An isoleucine on a β-strand, with a valine two residues away and aromatic side chains nearby, marks the site on this target, an oxidoreductase from Enterobacteriaceae, or possibly one domain of it. The binder is a 126-residue nanobody, numbered sequentially along its chain and not by an antibody scheme. All structures and binding changes here come from computation, and none has been measured at the bench.

The target sequence is: MIRFAVVGTNWITKQFVDAAHETGKYKLTAIYSRSLEQAQAFAKDYPVEHLFTSLDELAQSPDVDAVYIASPNSLHFPQTRCS

The starting nanobody is: QVQLQESGGGLVQAGGSLRLSCAASGSTISNYPVGWYRQAPGKEREFVAGISSDGSTIYADSVKGRFTISRDNAKNTVYLQMNSLKPEDTAVYYCAVSDFGMFFLNGGGSEFYDYWGQGTQVTVSS

At the outset, CDR3 runs along that strand, with binder F103 and L105 making backbone hydrogen bonds to target V67 and D65. Binder F100, M102 and F104 cover a hydrophobic surface formed by target I2, F4, F16 and A66, while CDR2 rests on target V67 and I69. Each variant is built on the best design so far, the working design, and compared with it.

We begin with S56I, at a CDR2 serine that has no lasting contact with the target. The bottom line is improved predicted binding, and the variant becomes the working design. The new isoleucine meets target L55 and the pose shifts: binder D54 reaches target I69 and binder L105 reaches target A59, while earlier contacts from binder S52, I58 and K64 disappear. Burying hydrophobic surface against this helix plausibly pays for the rearrangement.

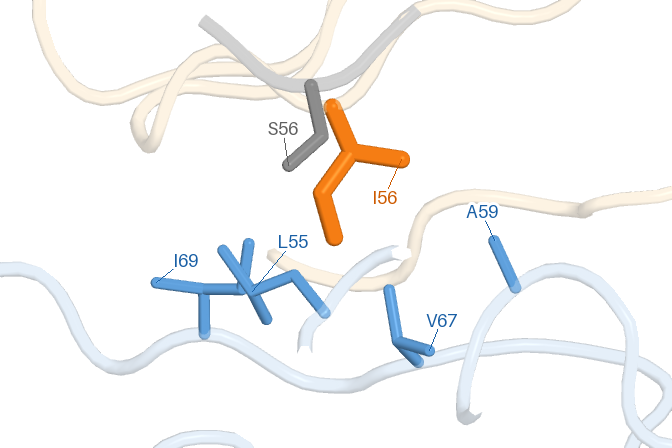
S56I near target L55, A59, V67 and I69, with the old binder laid onto the new pose, the old side chain gray, the new one orange and target residues blue. Dashes in these pictures mark polar contacts in a single prediction; a bond that most other predictions lack is treated as absent in the text.

L105V shortens the CDR3 leucine that lies against target A59, V64, D65 and V67. This weakens predicted binding. Valine keeps the backbone bond to target D65 and still touches V67, but loses the other packing, which suggests that the leucine's reach matters.

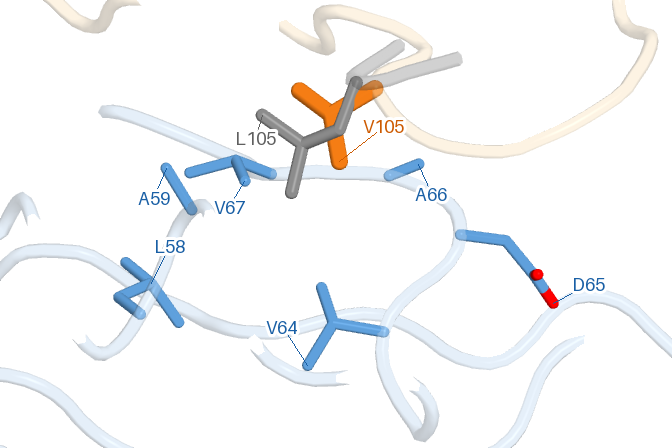
L105V among target A59, V64, D65 and V67.

D114Q removes the charge from a CDR3 aspartate that forms a salt bridge with target R81. Relative to the working design, computed binding deteriorates. Glutamine finds no stable partner, and binder D54 also leaves target I69, so the lost charge pair is likely at least part of the cost.

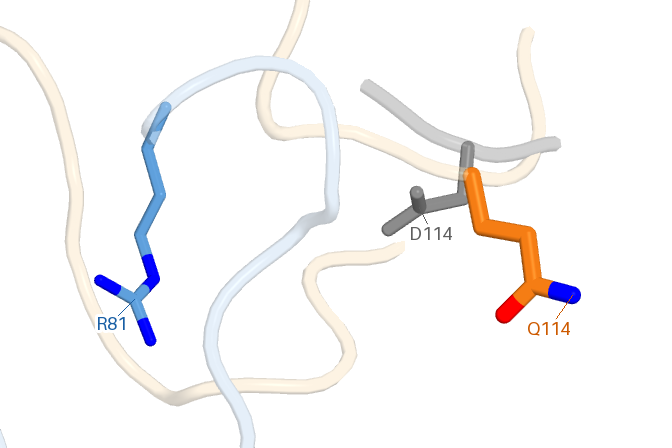
D114Q beside target R81.

L105G takes away the whole side chain that spans target A59, V64, D65 and V67. Probably, this leaves the nanobody binding far less tightly. No reliable pose emerges. Glycine could still make the backbone bond, but it offers no packing and may leave the loop too flexible.

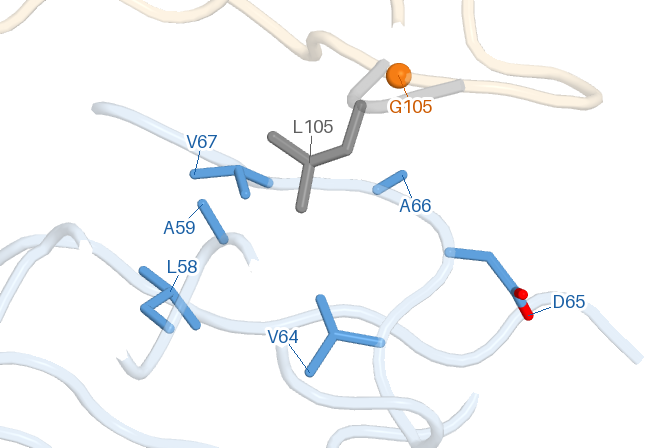
L105G with target A59, V64, D65 and V67.

L105Y+F112T puts a ring in place of that leucine and replaces a CDR3 phenylalanine resting on target R81. Introducing the pair sharply lowers predicted affinity. The pose moves, the tyrosine keeps the leucine's partners except target A59, and the threonine makes no regular contact. Either replacement could be responsible.

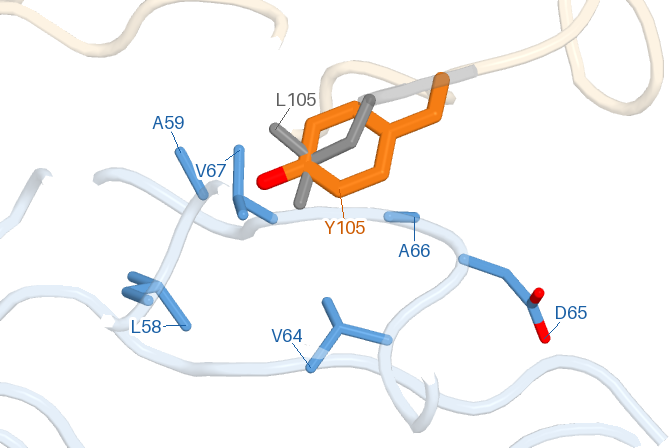
L105Y next to target A59, V64, D65 and V67.

S52T+G101R changes a CDR2 serine that grazes target I69 and a CDR3 glycine whose backbone bonds to that same residue. The prediction: a much worse binder, with no dependable pose. A long, charged arginine may disturb the strand pairing, but its effect cannot be separated from the threonine's.

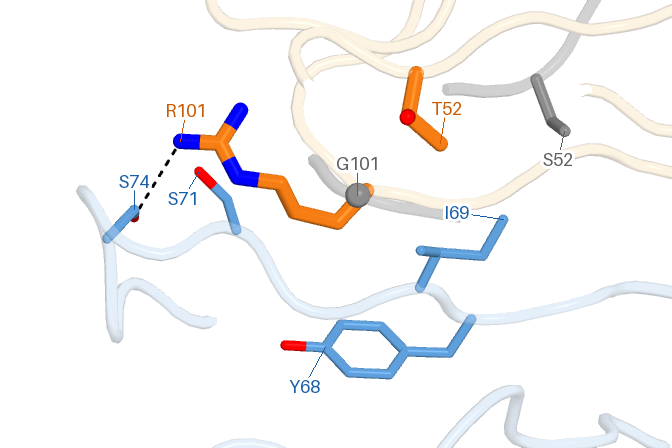
G101R and S52T around target Y68, I69, S71 and S74.

M102L alters the CDR3 methionine nestled among target F4, F16, Y26 and A66. On balance, predicted binding is about the same, and methionine stays. Leucine keeps target F16 and Y26 and trades the others for Y68. This aromatic pocket seems to accept either medium-sized aliphatic side chain.

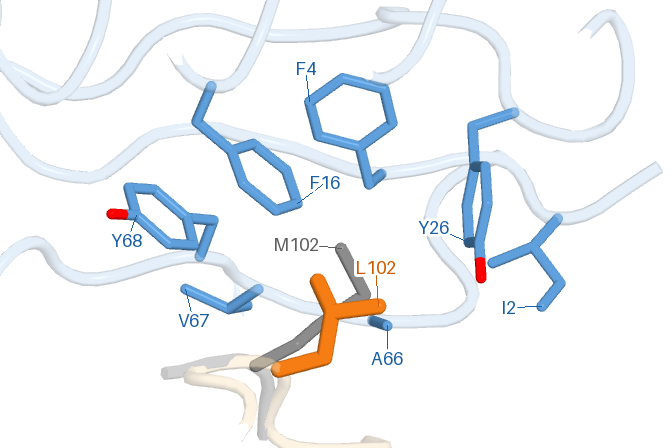
M102L among target F4, F16, Y26, A66 and Y68.

Y32R replaces a CDR1 tyrosine that hydrogen-bonds to target N73. It has little effect on modelled binding and is not kept. Arginine only brushes target N73, and binder N31 slips off target P72, so that particular hydrogen bond appears dispensable here.

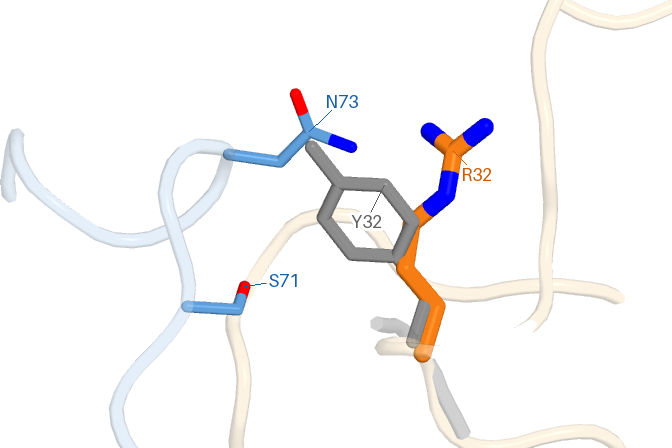
Y32R near target S71 and N73.

D54V changes the CDR2 aspartate lying against target I69. Compared with the working design, predicted binding improves, and the valine is carried forward. It touches both target L55 and I69, and binder M102 picks up target Y68. The likely reason is that a carboxylate is costly to bury on a nonpolar patch, whereas valine matches it.

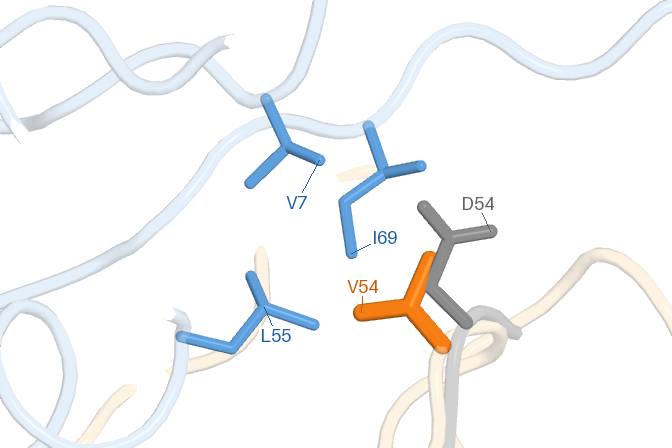
D54V with target V7, L55 and I69.

M102Y brings a ring to the methionine that now contacts target F4, F16, Y26, A66 and Y68. The variant is expected to bind far less tightly. Tyrosine retains only target F16 and Y68, and binder F100 loses target F16. Since leucine was tolerated, I suspect that the rigid ring with its hydroxyl is too bulky or too polar for the pocket.

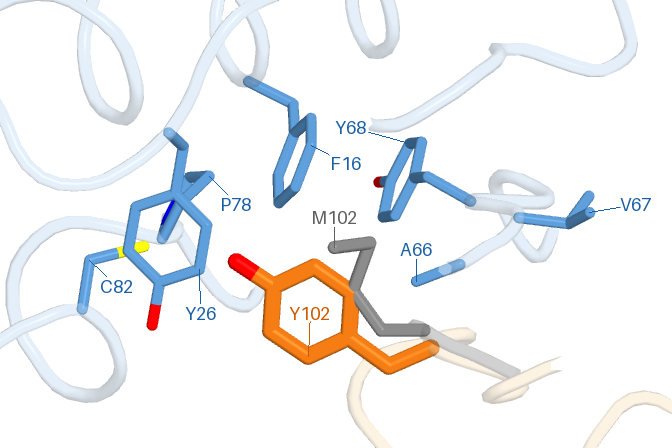
M102Y near target F16, Y26, A66 and Y68.

D99H replaces a CDR3 aspartate that leans on target H76. Introducing it keeps predicted affinity roughly level, so the working design stands. The histidine variant gains a backbone hydrogen bond involving target S74 but loses the salt bridge from binder D114 to target R81. The two may offset each other, and the bridge is apparently not indispensable.

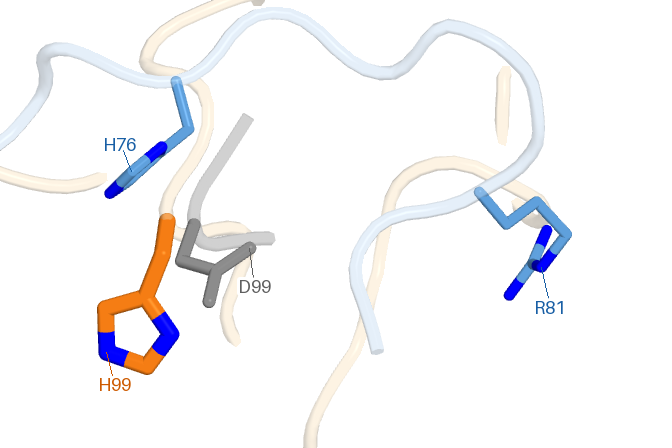
D99H near target H76 and R81.

F100N+F103Y changes two CDR3 phenylalanines, the first against target F16 and R81, the second against target V67 and paired with its backbone. The computed result: a worse binder. Tyrosine preserves both interactions with target V67, while asparagine merely skims target Y68. The lost ring at binder position 100 is the likelier cause, though neither replacement is tested alone.

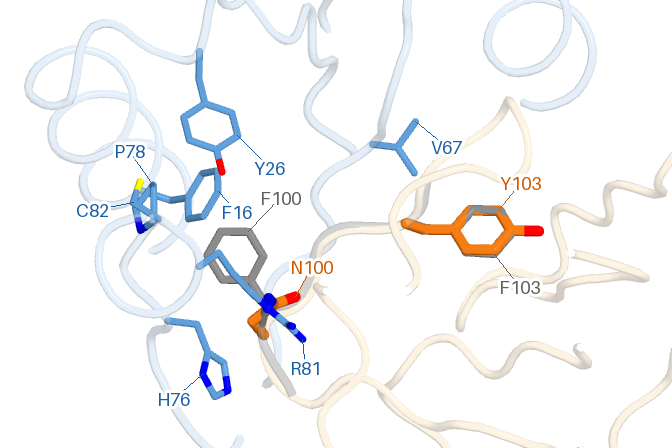
F100N and F103Y with target F16, V67, P78 and R81.

G101N adds a side chain to the glycine that pairs with the backbone of target I69. In sum, predicted binding is essentially unaffected, and glycine is retained. Asparagine keeps the backbone bond and touches target Y68, so there seems to be room for a modest side chain, without clear benefit.

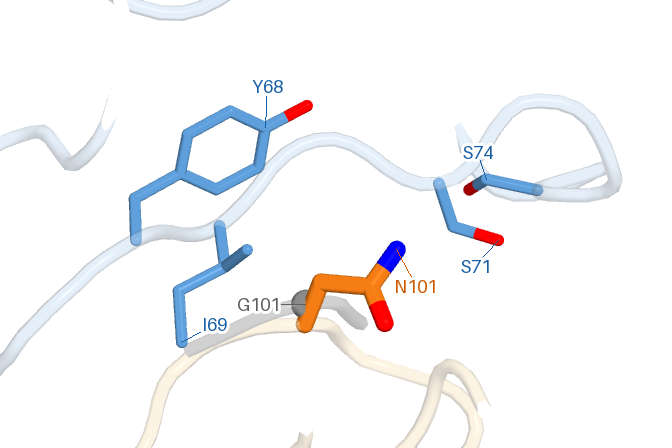
G101N beside target Y68 and I69.

D99Q+F104S replaces the aspartate on target H76 and the CDR3 phenylalanine covering target I2 and A66. The pair improves predicted binding, and both enter the working design. Glutamine has no persistent contact, serine only grazes target D65 and A66, and binder N106 gains a hydrogen bond to target D65. Binder F112 now lies on target I2 and A66, so the loop may have settled more comfortably. The contacts do not fully explain the gain, and neither replacement can take the credit alone.

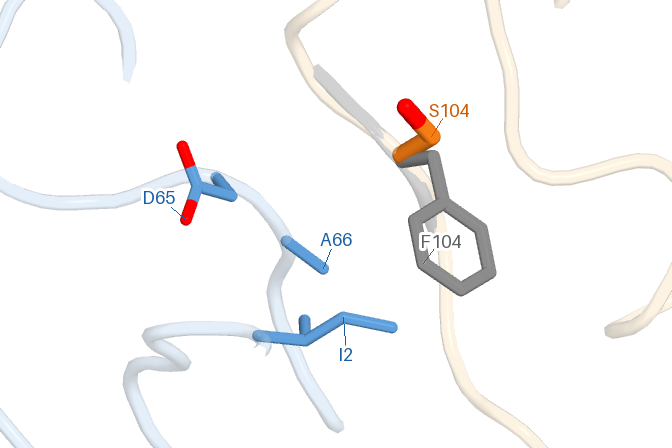
F104S near target I2, D65 and A66.

Y32K changes the CDR1 tyrosine, which now rests on target S71 as well as bonding to N73. Against the working design, modelled binding deteriorates greatly. Lysine makes no lasting contact, and binder F100 and F103 lose some of their packing. Arginine was tolerated in an earlier background, so positive charge alone is a poor explanation. Perhaps a flat side chain helps, or the tyrosine has become more important.

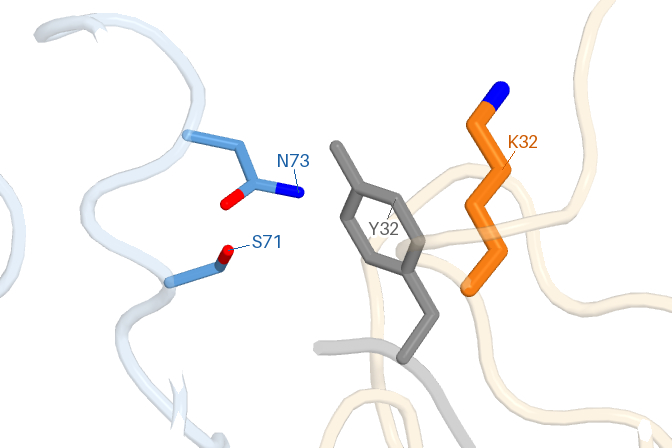
Y32K near target S71 and N73.

L105F+Y113K replaces the leucine spanning target A59, V64, D65 and V67, along with a CDR3 tyrosine at the fringe of target R81. Probably, the pair leaves binding much weaker. The pose shifts, phenylalanine misses target A59, lysine finds no partner, and binder V54 leaves target L55 and I69. This echoes the earlier ring at binder position 105, but again a second replacement clouds the reading.

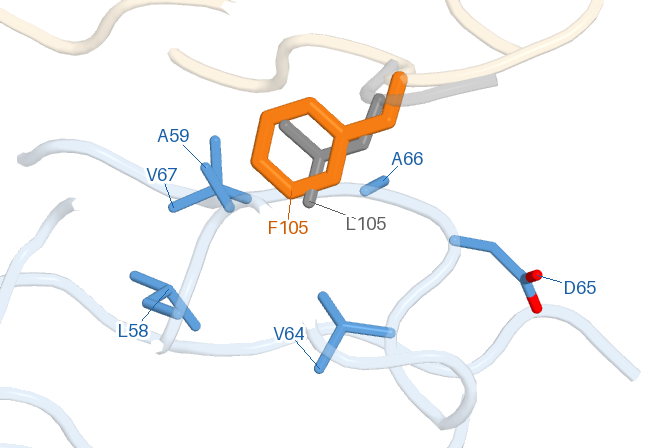
L105F among target A59, V64, D65 and V67.

S53W enlarges a CDR2 serine that only just reaches target I69. Introducing tryptophan greatly lowers predicted affinity. It lies along target A70, S71 and P72 and hydrogen-bonds to the A70 backbone, but binder Y32 loses target S71 and binder V54 loses target L55. The indole seems to win its contacts by displacing more useful ones.

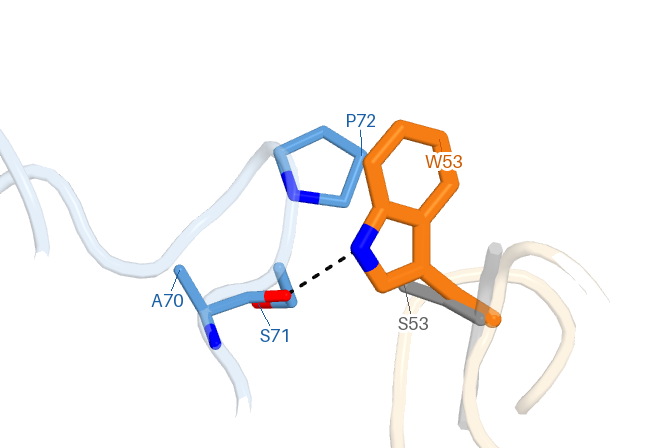
S53W by target A70, S71 and P72, with the old binder laid onto the new pose.

I56S restores serine in place of the CDR2 isoleucine, which by now sits against target A59. The forecast: a much worse binder. Serine has no settled contact, and binder V54 comes away from target L55 and I69. The isoleucine appears to hold CDR2 where the valine can do its work.

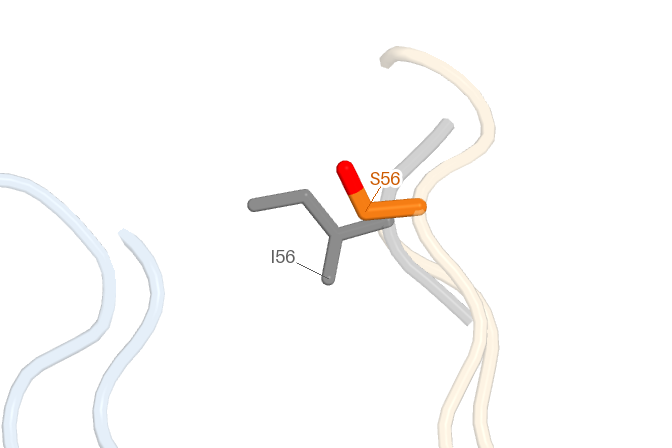
I56S with the old binder laid onto the new pose and no target residue close enough to be drawn.

F103E puts an acid in place of the phenylalanine that covers target V67 and bonds to its backbone. The upshot is far poorer predicted binding, with no trustworthy pose. A carboxylate on this nonpolar strand would be costly to desolvate and might undo the backbone pairing.

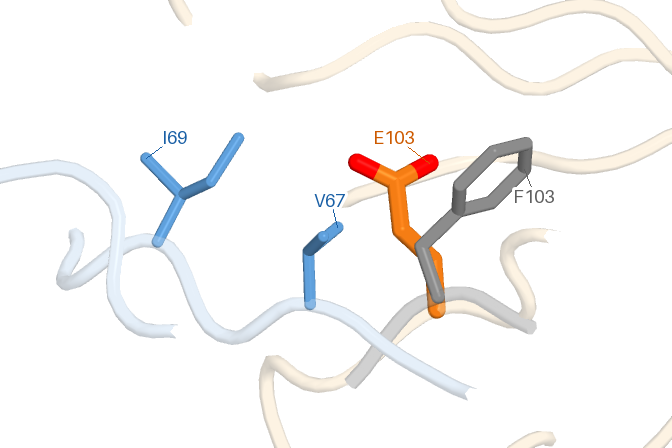
F103E near target V67 and I69.

The best design overall is D54V+S56I+D99Q+F104S, which has a confidently modelled interface and is predicted to bind far better than the starting nanobody.

Its sequence is: QVQLQESGGGLVQAGGSLRLSCAASGSTISNYPVGWYRQAPGKEREFVAGISSVGITIYADSVKGRFTISRDNAKNTVYLQMNSLKPEDTAVYYCAVSQFGMFSLNGGGSEFYDYWGQGTQVTVSS

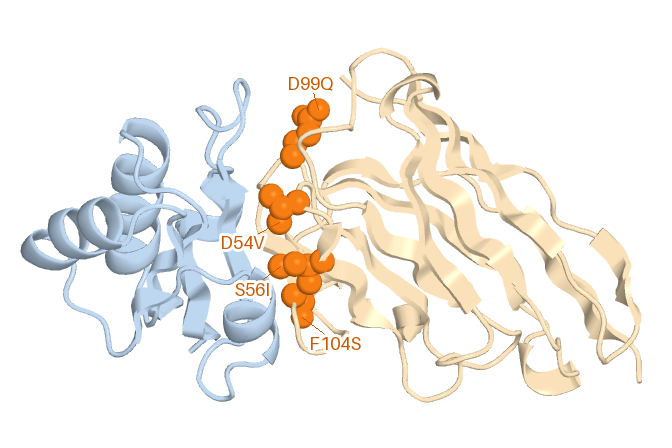
The whole final complex, with the target pale blue, the binder pale orange and the side chains that differ from the start as orange spheres.

For this target, the predictions favor a CDR3 that pairs with the strand, with backbone bonds from binder G101, F103 and L105 to target I69, V67 and D65, and hydrophobic side chains alongside. Binder position 105 does best with leucine, which reaches target A59. Position 102 takes methionine or leucine in the aromatic pocket, and the evidence points to phenylalanine at 100 and 103. In CDR2, branched hydrophobic residues at 54 and 56 suit target L55, A59 and I69. At the rim, binder Y32 by target S71 and N73 and binder D114 opposite target R81 are worth keeping, while position 104 can be small, at least together with Q99.

The predictions disfavor charge at binder positions 54 and 103, serine at 56, lysine at 32, shorter side chains at 105, and large rings at 53, 102 and possibly 105. They also warn against new contacts that come at the expense of those holding CDR2 and CDR3 in place.